# Fitting a helical minibinder to trafficking protein particle complex subunit 6B

The surface this binder covers is a mostly helical face of trafficking protein particle complex subunit 6B, from a protostome animal. Aromatic and aliphatic side chains make up much of it, with polar and charged residues scattered around them.

The target sequence: MVILFCRSYTKDHSRFVTELDVVKYVCTEFWSSVFHKQVDTLKTNYQDMYVLFVSDFCLLERLSRGTQYLPEATKYLSFPTGLLRGALHSLGLSCSVSVDCEKLPSCKFIVKVHRTV

The starting design, a 64-residue minibinder: QSELKKALKKINKLFEKFQDILEKLIKSKNPEEKAKLRKQLEEISKEMEKDAEKVGEALAKAAA

This is the structural model for those sequences.
Amino acid sequence: MVILFCRSYTKDHSRFVTELDVVKYVCTEFWSSVFHKQVDTLKTNYQDMYVLFVSDFCLLERLSRGTQYLPEATKYLSFPTGLLRGALHSLGLSCSVSVDCEKLPSCKFIVKVHRTV
Amino acid sequence: QSELKKALKKINKLFEKFQDILEKLIKSKNPEEKAKLRKQLEEISKEMEKDAEKVGEALAKAAA
């Protein structure tokens, strides 16, 4: 798995490191156990956002032979996003998850962390 | 850890079934068949969400 850092900040660094460890576990151990491969790239802004890049996502890969089917299939990606949010939430991360599939069958799962003061 | 692996294997099996049913749903031209398949996808999704919560709970126990 490749981890790319978009920006380096020193504020609240220790809390970010703990949070990053949770996300890394989900990207490696959890993802590979469910989908048979790790997340390809993890990007973060070092604040409240993580982007999980998945090439040839297995759900979409099976449908890619008929490109007319792929836009309809994206309606059902709410399930993988719910699974990802549930796993992260159970590990202590309050977040929302969305998906962007502009280059099917590749997907980006966007995790927005919600913190309160 | 044995319960963690069992839950993950179940989620994986359910996701494979989800993929099979989704492919049939999208390729189907029969509205009644599509409605039946959508219901099956909803049931599988709910079961997988429950199993994902179990995974998180098992990991939390192991960390404690």
């Amino acid at each position: 798995m490749v981890i790319l850092f978009c920006r380096s900040y020193t504020k609240d660094h220790s809390r970010f490191v703990t949070e990053l460890d949770v996300v890394k576990y989900v990207c490696t151990e959890f993802w590979s156990s469910v989908f048979h491969k790790q997340v390809d790239t993890l990007k973060t802004n070092y604040q409240d956002m993580y982007v999980l890049f998945v090439s040839d996502f297995c759900l979409l890969e099976r449908l890619s032979r008929g490109t007319q089917y792929l836009p309809e299939a994206t309606k059902y990606l709410s399930f993988p996003t719910g699974l990802l949010r549930g796993a992260l939430h159970s590990l202590g991360l309050s977040c929302s998850v969305s998906v962007d599939c502009e280059k099917l069958p590749s997907c980006k799962f966007i995790v927005k962390v919600h913190r309160t003061v | 850890q044995s319960e963690l692996k069992k839950a993950l294997k179940k989620i994986n099996k359910l996701f494979e079934k989800f993929q099979d049913i989704l492919e049939k749903l999208i390729k189907s031209k029969n509205p009644e068949e599509k409605a039946k398949l959508r219901k099956q996808l909803e049931e599988i999704s709910k079961e997988m969400e429950k199993d994902a919560e179990k995974v998180g709970e098992a990991l939390a126990k192991a960390a404690a």

The binder lays two helices against this face. Its first helix runs from the target's F30 and V34, past C58, L59 and R62, toward Y76. Its second returns over the target's F79 and L83 to reach Y25 and L91.

All structures here are computed, and the effect of each replacement is inferred from those predictions, not measured. Every variant is built on the best design so far and compared with it.

1. Q19L and I26L, both in the first helix, together rank better. The binder's Q19 hydrogen-bonds to the backbone of the target's C58 and rests against C58, L59 and R62. Leucine gives up the bond but keeps those neighbours, which may suit a largely nonpolar spot. At position 26, leucine trades the target's A73 for L63 while staying on Y69 and E72. Either could account for the gain, and both are carried forward.

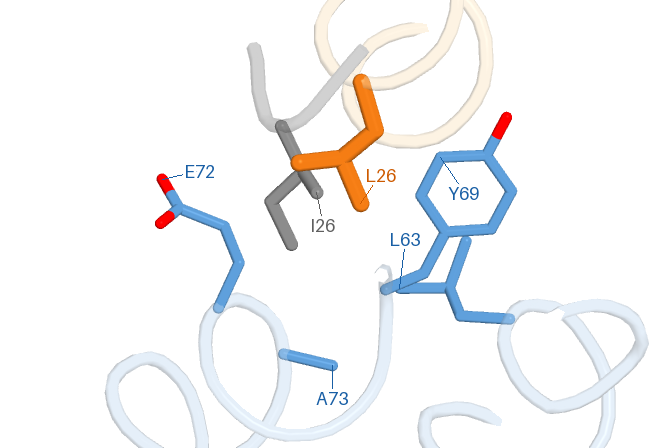
I26L beside the target's L63, Y69, E72 and A73, with the old side chain in gray, the new one in orange and target residues in blue. These views use one predicted model apiece and draw its polar contacts as dashes; a bond that most other predictions lack is treated as absent in the text.

2. E16M with E23A is predicted to be severely damaging. The binder's E16 had hydrogen-bonded to the target's H36 and formed a salt bridge with R62, an arginine that E23 also grazed. The variant has no reliable docked structure to inspect, though removing two acids near one positive charge is a plausible cause. The pair is dropped.

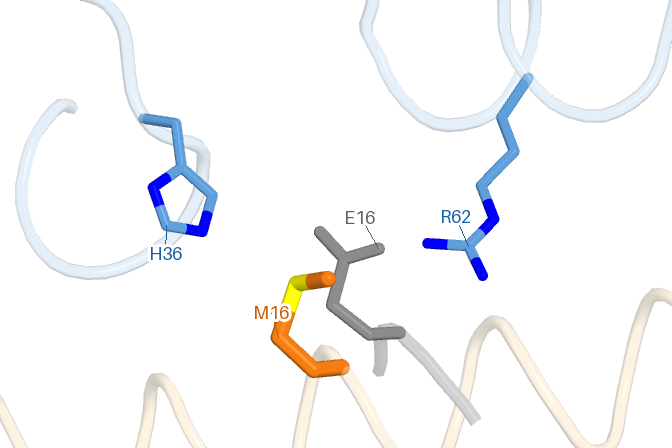
E16M with the target's H36 and R62.

3. With E53V and A60K in the second helix, predicted binding is improved. Position 53 makes no consistent contact before or after. The long lysine at 60 rests on the target's S90, which alanine hardly reached, and the binder's L59 picks up the target's Y25. This end of the helix may be better seated, although neither replacement is tested alone. Both stay.

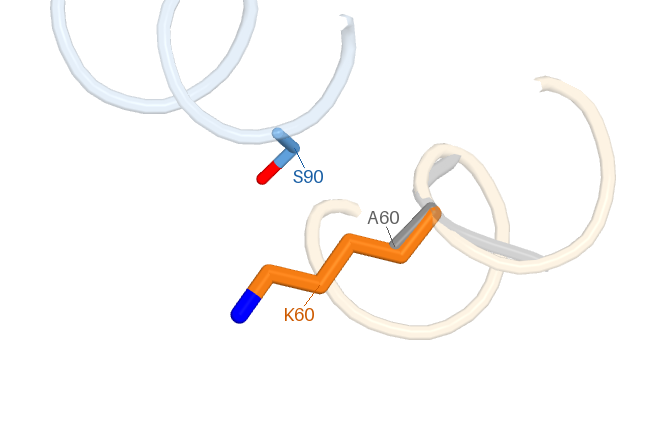
A60K next to the target's S90.

4. E23D, on its own, is predicted to bind more tightly. Both acids form a salt bridge with the target's R62, but the shorter aspartate also packs against it. Nearby, the binder's L26 gains R62 and a backbone hydrogen bond to the target's Q68, while L25 meets the target's L70. Although the binder's D20 loses its own bridge to R62, the shorter acid seems to fit this corner more snugly, and it is kept.

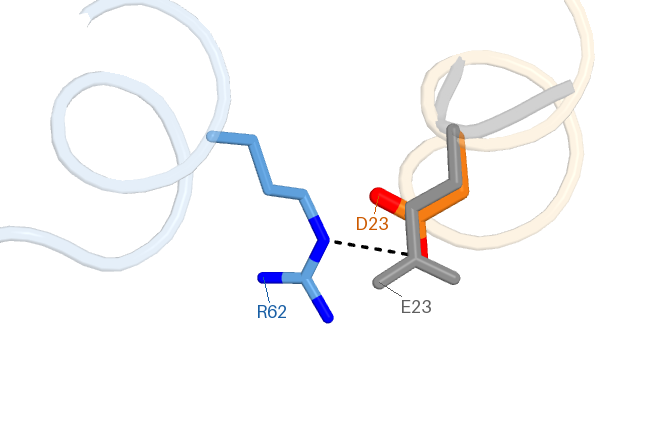
E23D and the target's R62, with the old binder laid onto the new pose.

5. L8A plus L25K ranks far worse. Leucine 8 covered the target's F30 and S33, whereas alanine only brushes S33. Toward the other end of the helix, lysine 25 exchanges nonpolar contact with the target's L70 for a hydrogen bond to Y76. The binder shifts, and its I11 and F18 lose aromatic partners. Weakening two hydrophobic contacts at once probably unsettles the helix, and neither replacement is retained.

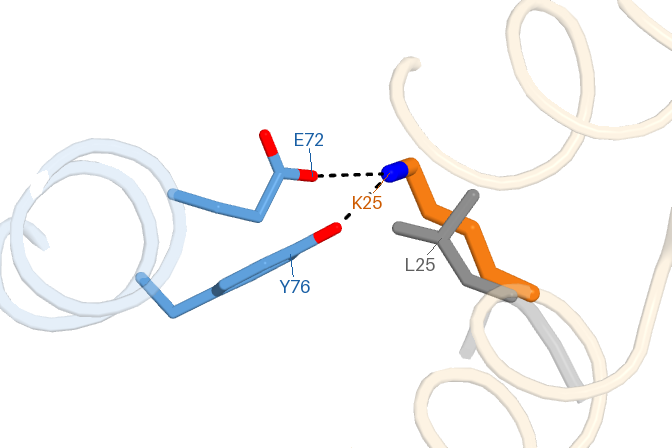
L25K near the target's E72 and Y76, with the old binder laid onto the new pose.

6. Combining E16P and R38D is expected to hurt a great deal. Proline 16 loses the hydrogen bond to the target's H36 and, lacking an amide hydrogen, is likely to disturb the middle of the first helix. In the second helix, the charge reversal at 38 swaps a salt bridge with the target's E72 for one with K75. Proline is the more natural suspect, but the two are not separated, and both are discarded.

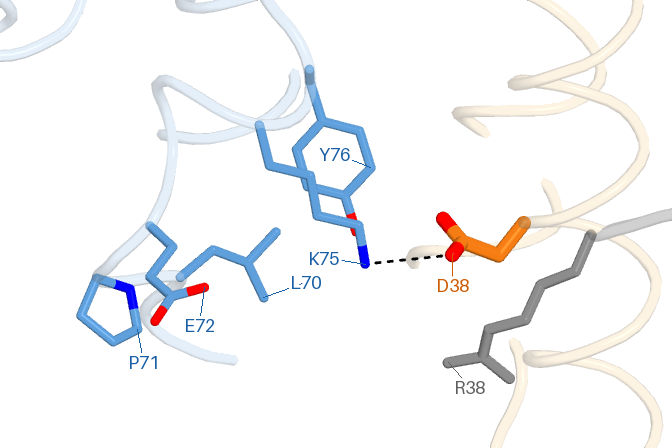
R38D among the target's L70, P71, E72, K75 and Y76.

7. L19F and L41Y sharply reduce predicted binding. The binder's L19 had nestled against the target's C58, L59 and R62, and L41, in the second helix, against Y76. With aromatic rings at both positions, the binder finds no convincing placement. One or both sites may lack room for the extra bulk, so the leucines remain.

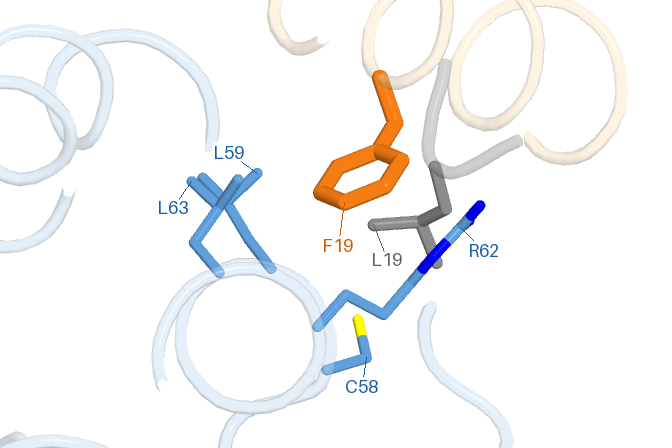
L19F beside the target's C58, L59, R62 and L63.

8. The variant carrying L19I and K60A is predicted to bind more weakly. Isoleucine touches the same target residues as leucine did, C58, L59 and R62. At position 60, lysine and alanine both only skim the target's S90 in this comparison. The contacts do not explain the decline, and the variant is set aside.

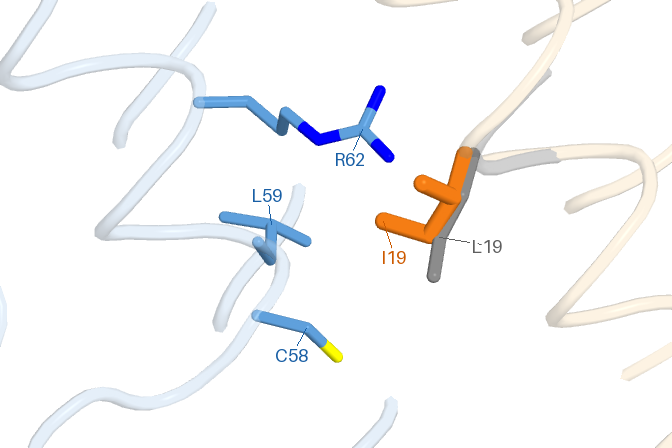
L19I with the target's C58, L59 and R62.

9. L22Y and L26H, a turn apart on the first helix, rank much worse. Tyrosine 22 makes firmer contact than leucine did, lying on the target's L63, E72 and Y76. Histidine 26, however, loses leucine's hold on R62 and L70 and the backbone hydrogen bond to Q68. The binder's S28 and K34 let go of Q68 too. The larger rings may pry the binder away from this target loop, and neither is adopted.

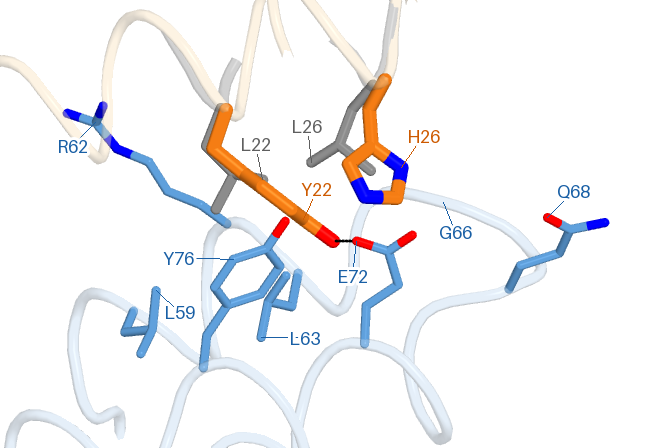
L22Y and L26H amid the target's L59, R62, L63, Q68, E72 and Y76.

10. E16Q with K27A leaves predicted binding essentially unchanged. Glutamine 16 does not keep the hydrogen bond to the target's H36, and alanine 27 gives up a faint contact with Q68. Both interactions appear dispensable here, which suggests that the earlier losses with methionine and proline at 16 involved more than that bond. The best design so far stands.

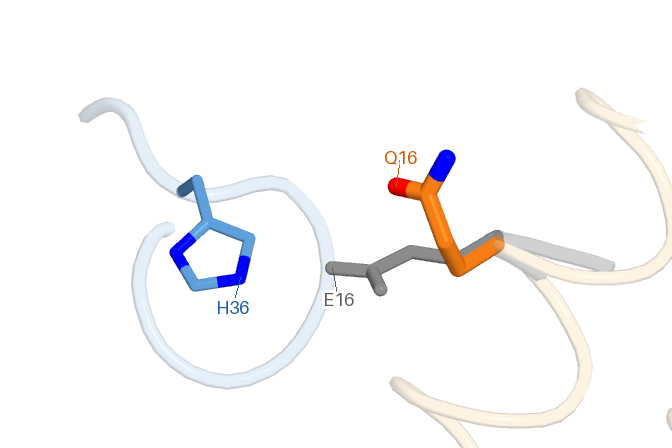
E16Q near the target's H36.

11. D23S, a single replacement, ranks worse. Serine can form no salt bridge with the target's R62 and merely grazes L63, while the binder's L26 loses its contacts with R62 and Q68. The binder's E16 and D20 take up bridges to the arginine without making good the loss. Where the negative charge sits seems to matter, so aspartate stays.

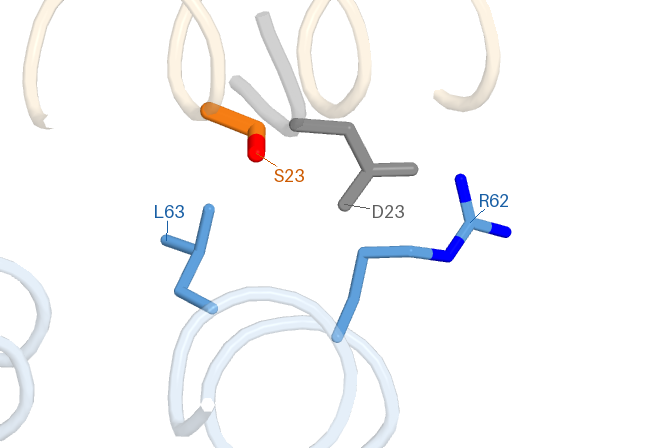
D23S beside the target's R62 and L63.

12. L25T is predicted to be tolerated, ranking about the same. The smaller, more polar threonine leaves the target's L70 and only just reaches Y69, and the backbones of the binder's L26 and S28 lose hydrogen bonds to Q68. The binder's L22 gains the target's L63, perhaps in compensation. Position 25 does not seem to need a large hydrophobe, but with nothing gained, leucine is retained.

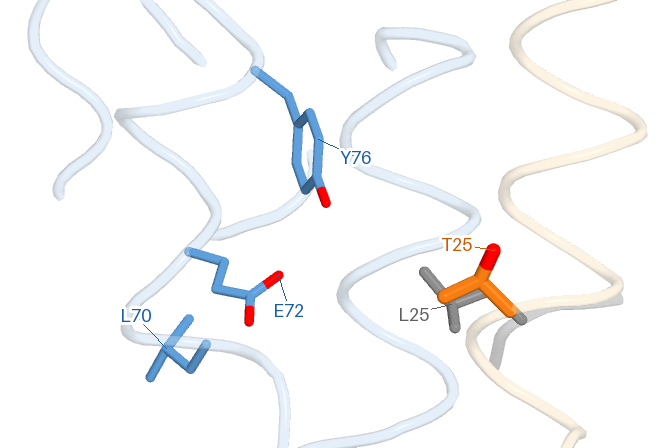
L25T with the target's L70, E72 and Y76.

13. For L19N, predicted binding is greatly reduced. Leucine had fitted against the target's C58, L59 and R62, and this one replacement leaves no dependable model of the complex. The starting glutamine was polar too and still docked, so polarity alone is an incomplete explanation. Asparagine may be too short to bond as glutamine did and too polar to pack like leucine, and it is also a poorer helix former. It is rejected.

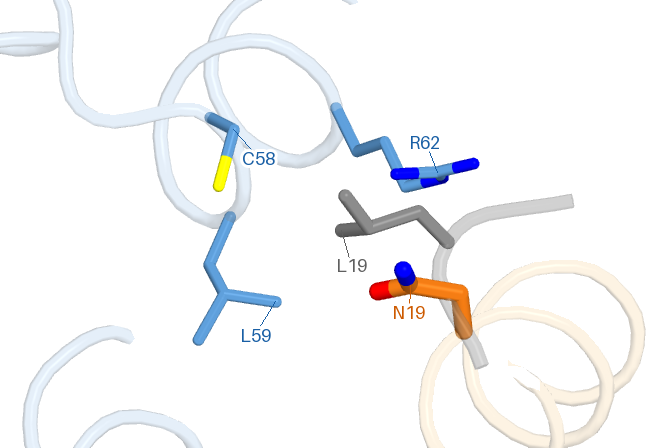
L19N next to the target's C58, L59 and R62.

14. N12Q and A62M, one in each helix, are predicted to be advantageous. The longer glutamine moves a hydrogen bond from the backbone of the target's V34 to that of S33, keeps the bond to H36 and now packs against H36 as well as V34. Methionine 62 reaches the target's Y25, where alanine had no lasting contact. Extra reach could help at either site, and both enter the best design so far.

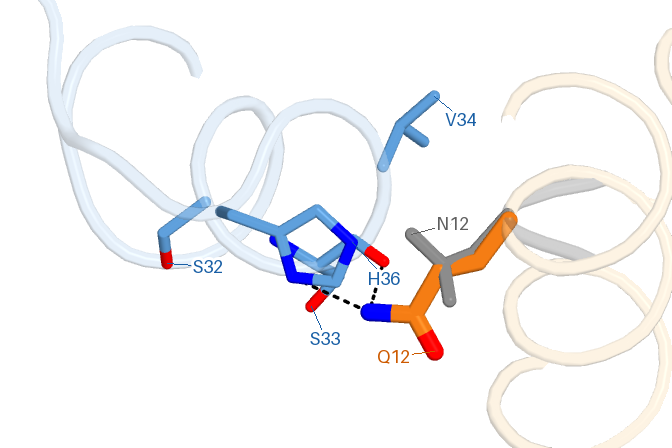
N12Q with the target's S32, S33, V34 and H36.

15. Q12P together with F18K is predicted to bind far more weakly. Proline still touches the target's V34 and H36 but makes neither of glutamine's hydrogen bonds. Lysine 18 lies on the target's Y76 as phenylalanine did, yet brings a charge to a hydrophobic face. The binder moves, and its F15 and L19 come off the target's C58. Helix distortion and a poorly placed charge are both credible causes, and the pair is left behind.

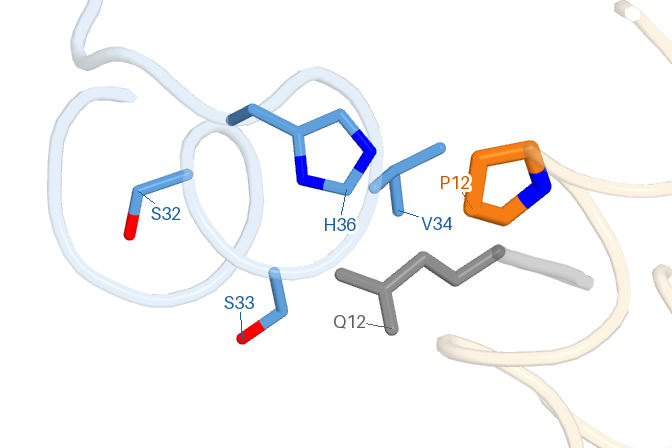
Q12P beside the target's S32, S33, V34 and H36.

16. L19I returns, this time with M48G, and the variant ranks better. Isoleucine keeps the target's L59 and R62 but leaves C58. In the second helix, glycine removes a methionine that lay on the target's F79. The binder resettles: its I11 gains the target's F30 and L83, and its L14 gains F79, while the hydrogen bonds to H36 disappear. Removing bulk may let the first helix close onto the hydrophobic patch, though neither replacement is isolated. Both are carried forward.

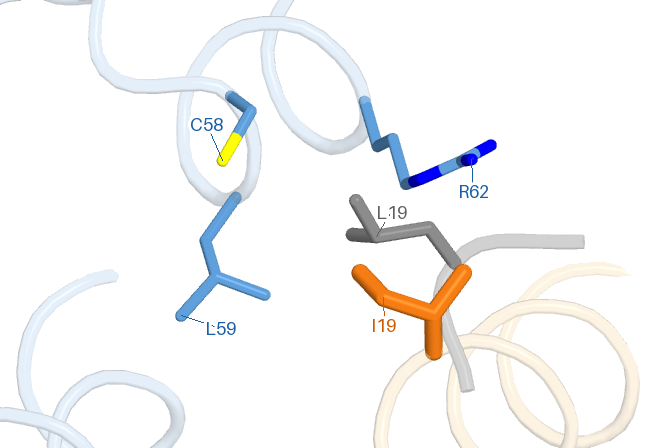
L19I against the target's C58, L59 and R62.

17. L25V and R38E make little difference to predicted binding. Valine 25 rests on the target's Y76 just as leucine does in the current pose. Glutamate 38 turns a like-charge approach to the target's K75 into a salt bridge and adds a hydrogen bond to Y76. These attractive contacts bring no net gain, possibly because exposed charges are already well served by water. The best design so far is unchanged.

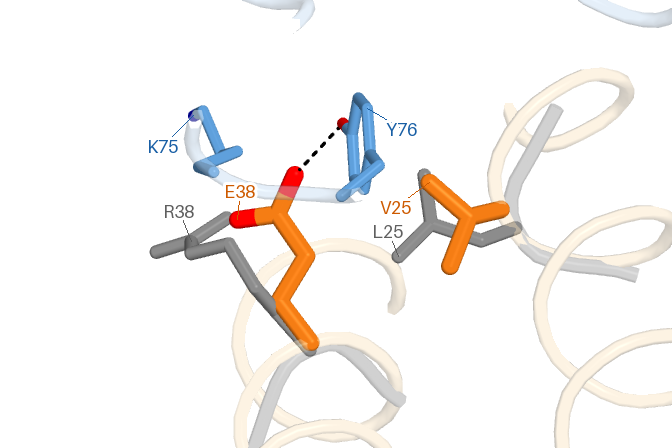
R38E and L25V near the target's K75 and Y76.

18. F18W with E49K is expected to hurt badly. Tryptophan keeps phenylalanine's contacts with the target's L59 and F79 and adds Y76. In the second helix, lysine 49 breaks the salt bridge with the target's R85 and puts a positive charge in that neighbourhood. The binder's Q12 and S45 also lose hydrogen bonds to the target's S33 and S78. Crowding, the charge reversal or both could be responsible, and neither replacement is kept.

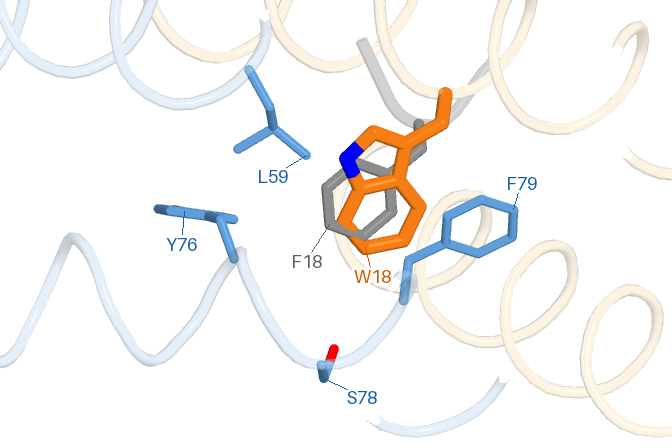
F18W among the target's L59, Y76, S78 and F79.

The best design overall is variant 16, which ranks far better than the start and has a confidently predicted interface. It carries N12Q, Q19I, E23D, I26L, M48G, E53V, A60K and A62M.

Its sequence: QSELKKALKKIQKLFEKFIDILDKLLKSKNPEEKAKLRKQLEEISKEGEKDAVKVGEALKKMAA

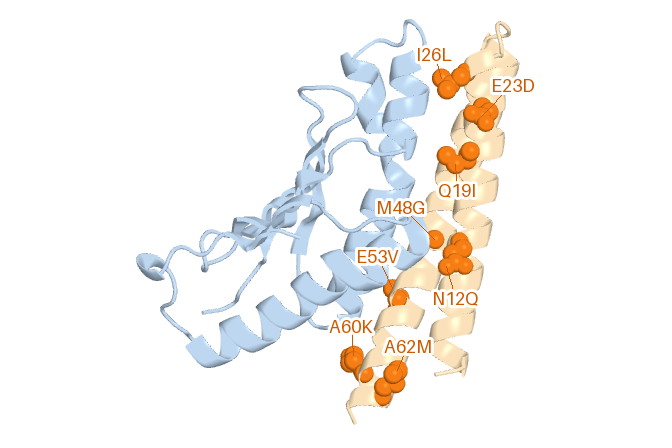
The final complex, with the target in pale blue, the binder in pale orange and side chains that differ from the start as orange spheres.

For this target, the predictions favor a continuous hydrophobic face on the first helix. The binder's L8 and I11 cover the target's F30, while L14, F15 and F18 gather around F79. Position 19 suits leucine or isoleucine against the target's L59 and R62, and leucines at 22 and 26 extend the face to Y76 and L63. On the second helix, the binder's L41 and I44 meet the target's Y76 and F79, and small residues at 48 and 52 appear to allow a close approach. The binder's V53, V55, L59 and K60 complete the interface toward the target's S90 and L91.

Among polar contacts, the best supported is an acid at binder position 23, preferably aspartate, facing the target's R62. The favored design also pairs its E49 with the target's R85 and uses Q12 and S45 for hydrogen bonds. Binder positions 25 and 27 look more forgiving, and a new salt bridge from 38 brings no evident benefit.

The predictions argue most directly against asparagine at binder position 19 and serine at 23. On the less certain evidence of paired replacements, they also disfavor proline within the first helix, lysine along its hydrophobic face or at 49, alanine at 8, and larger rings at 18, 19, 22, 26 or 41.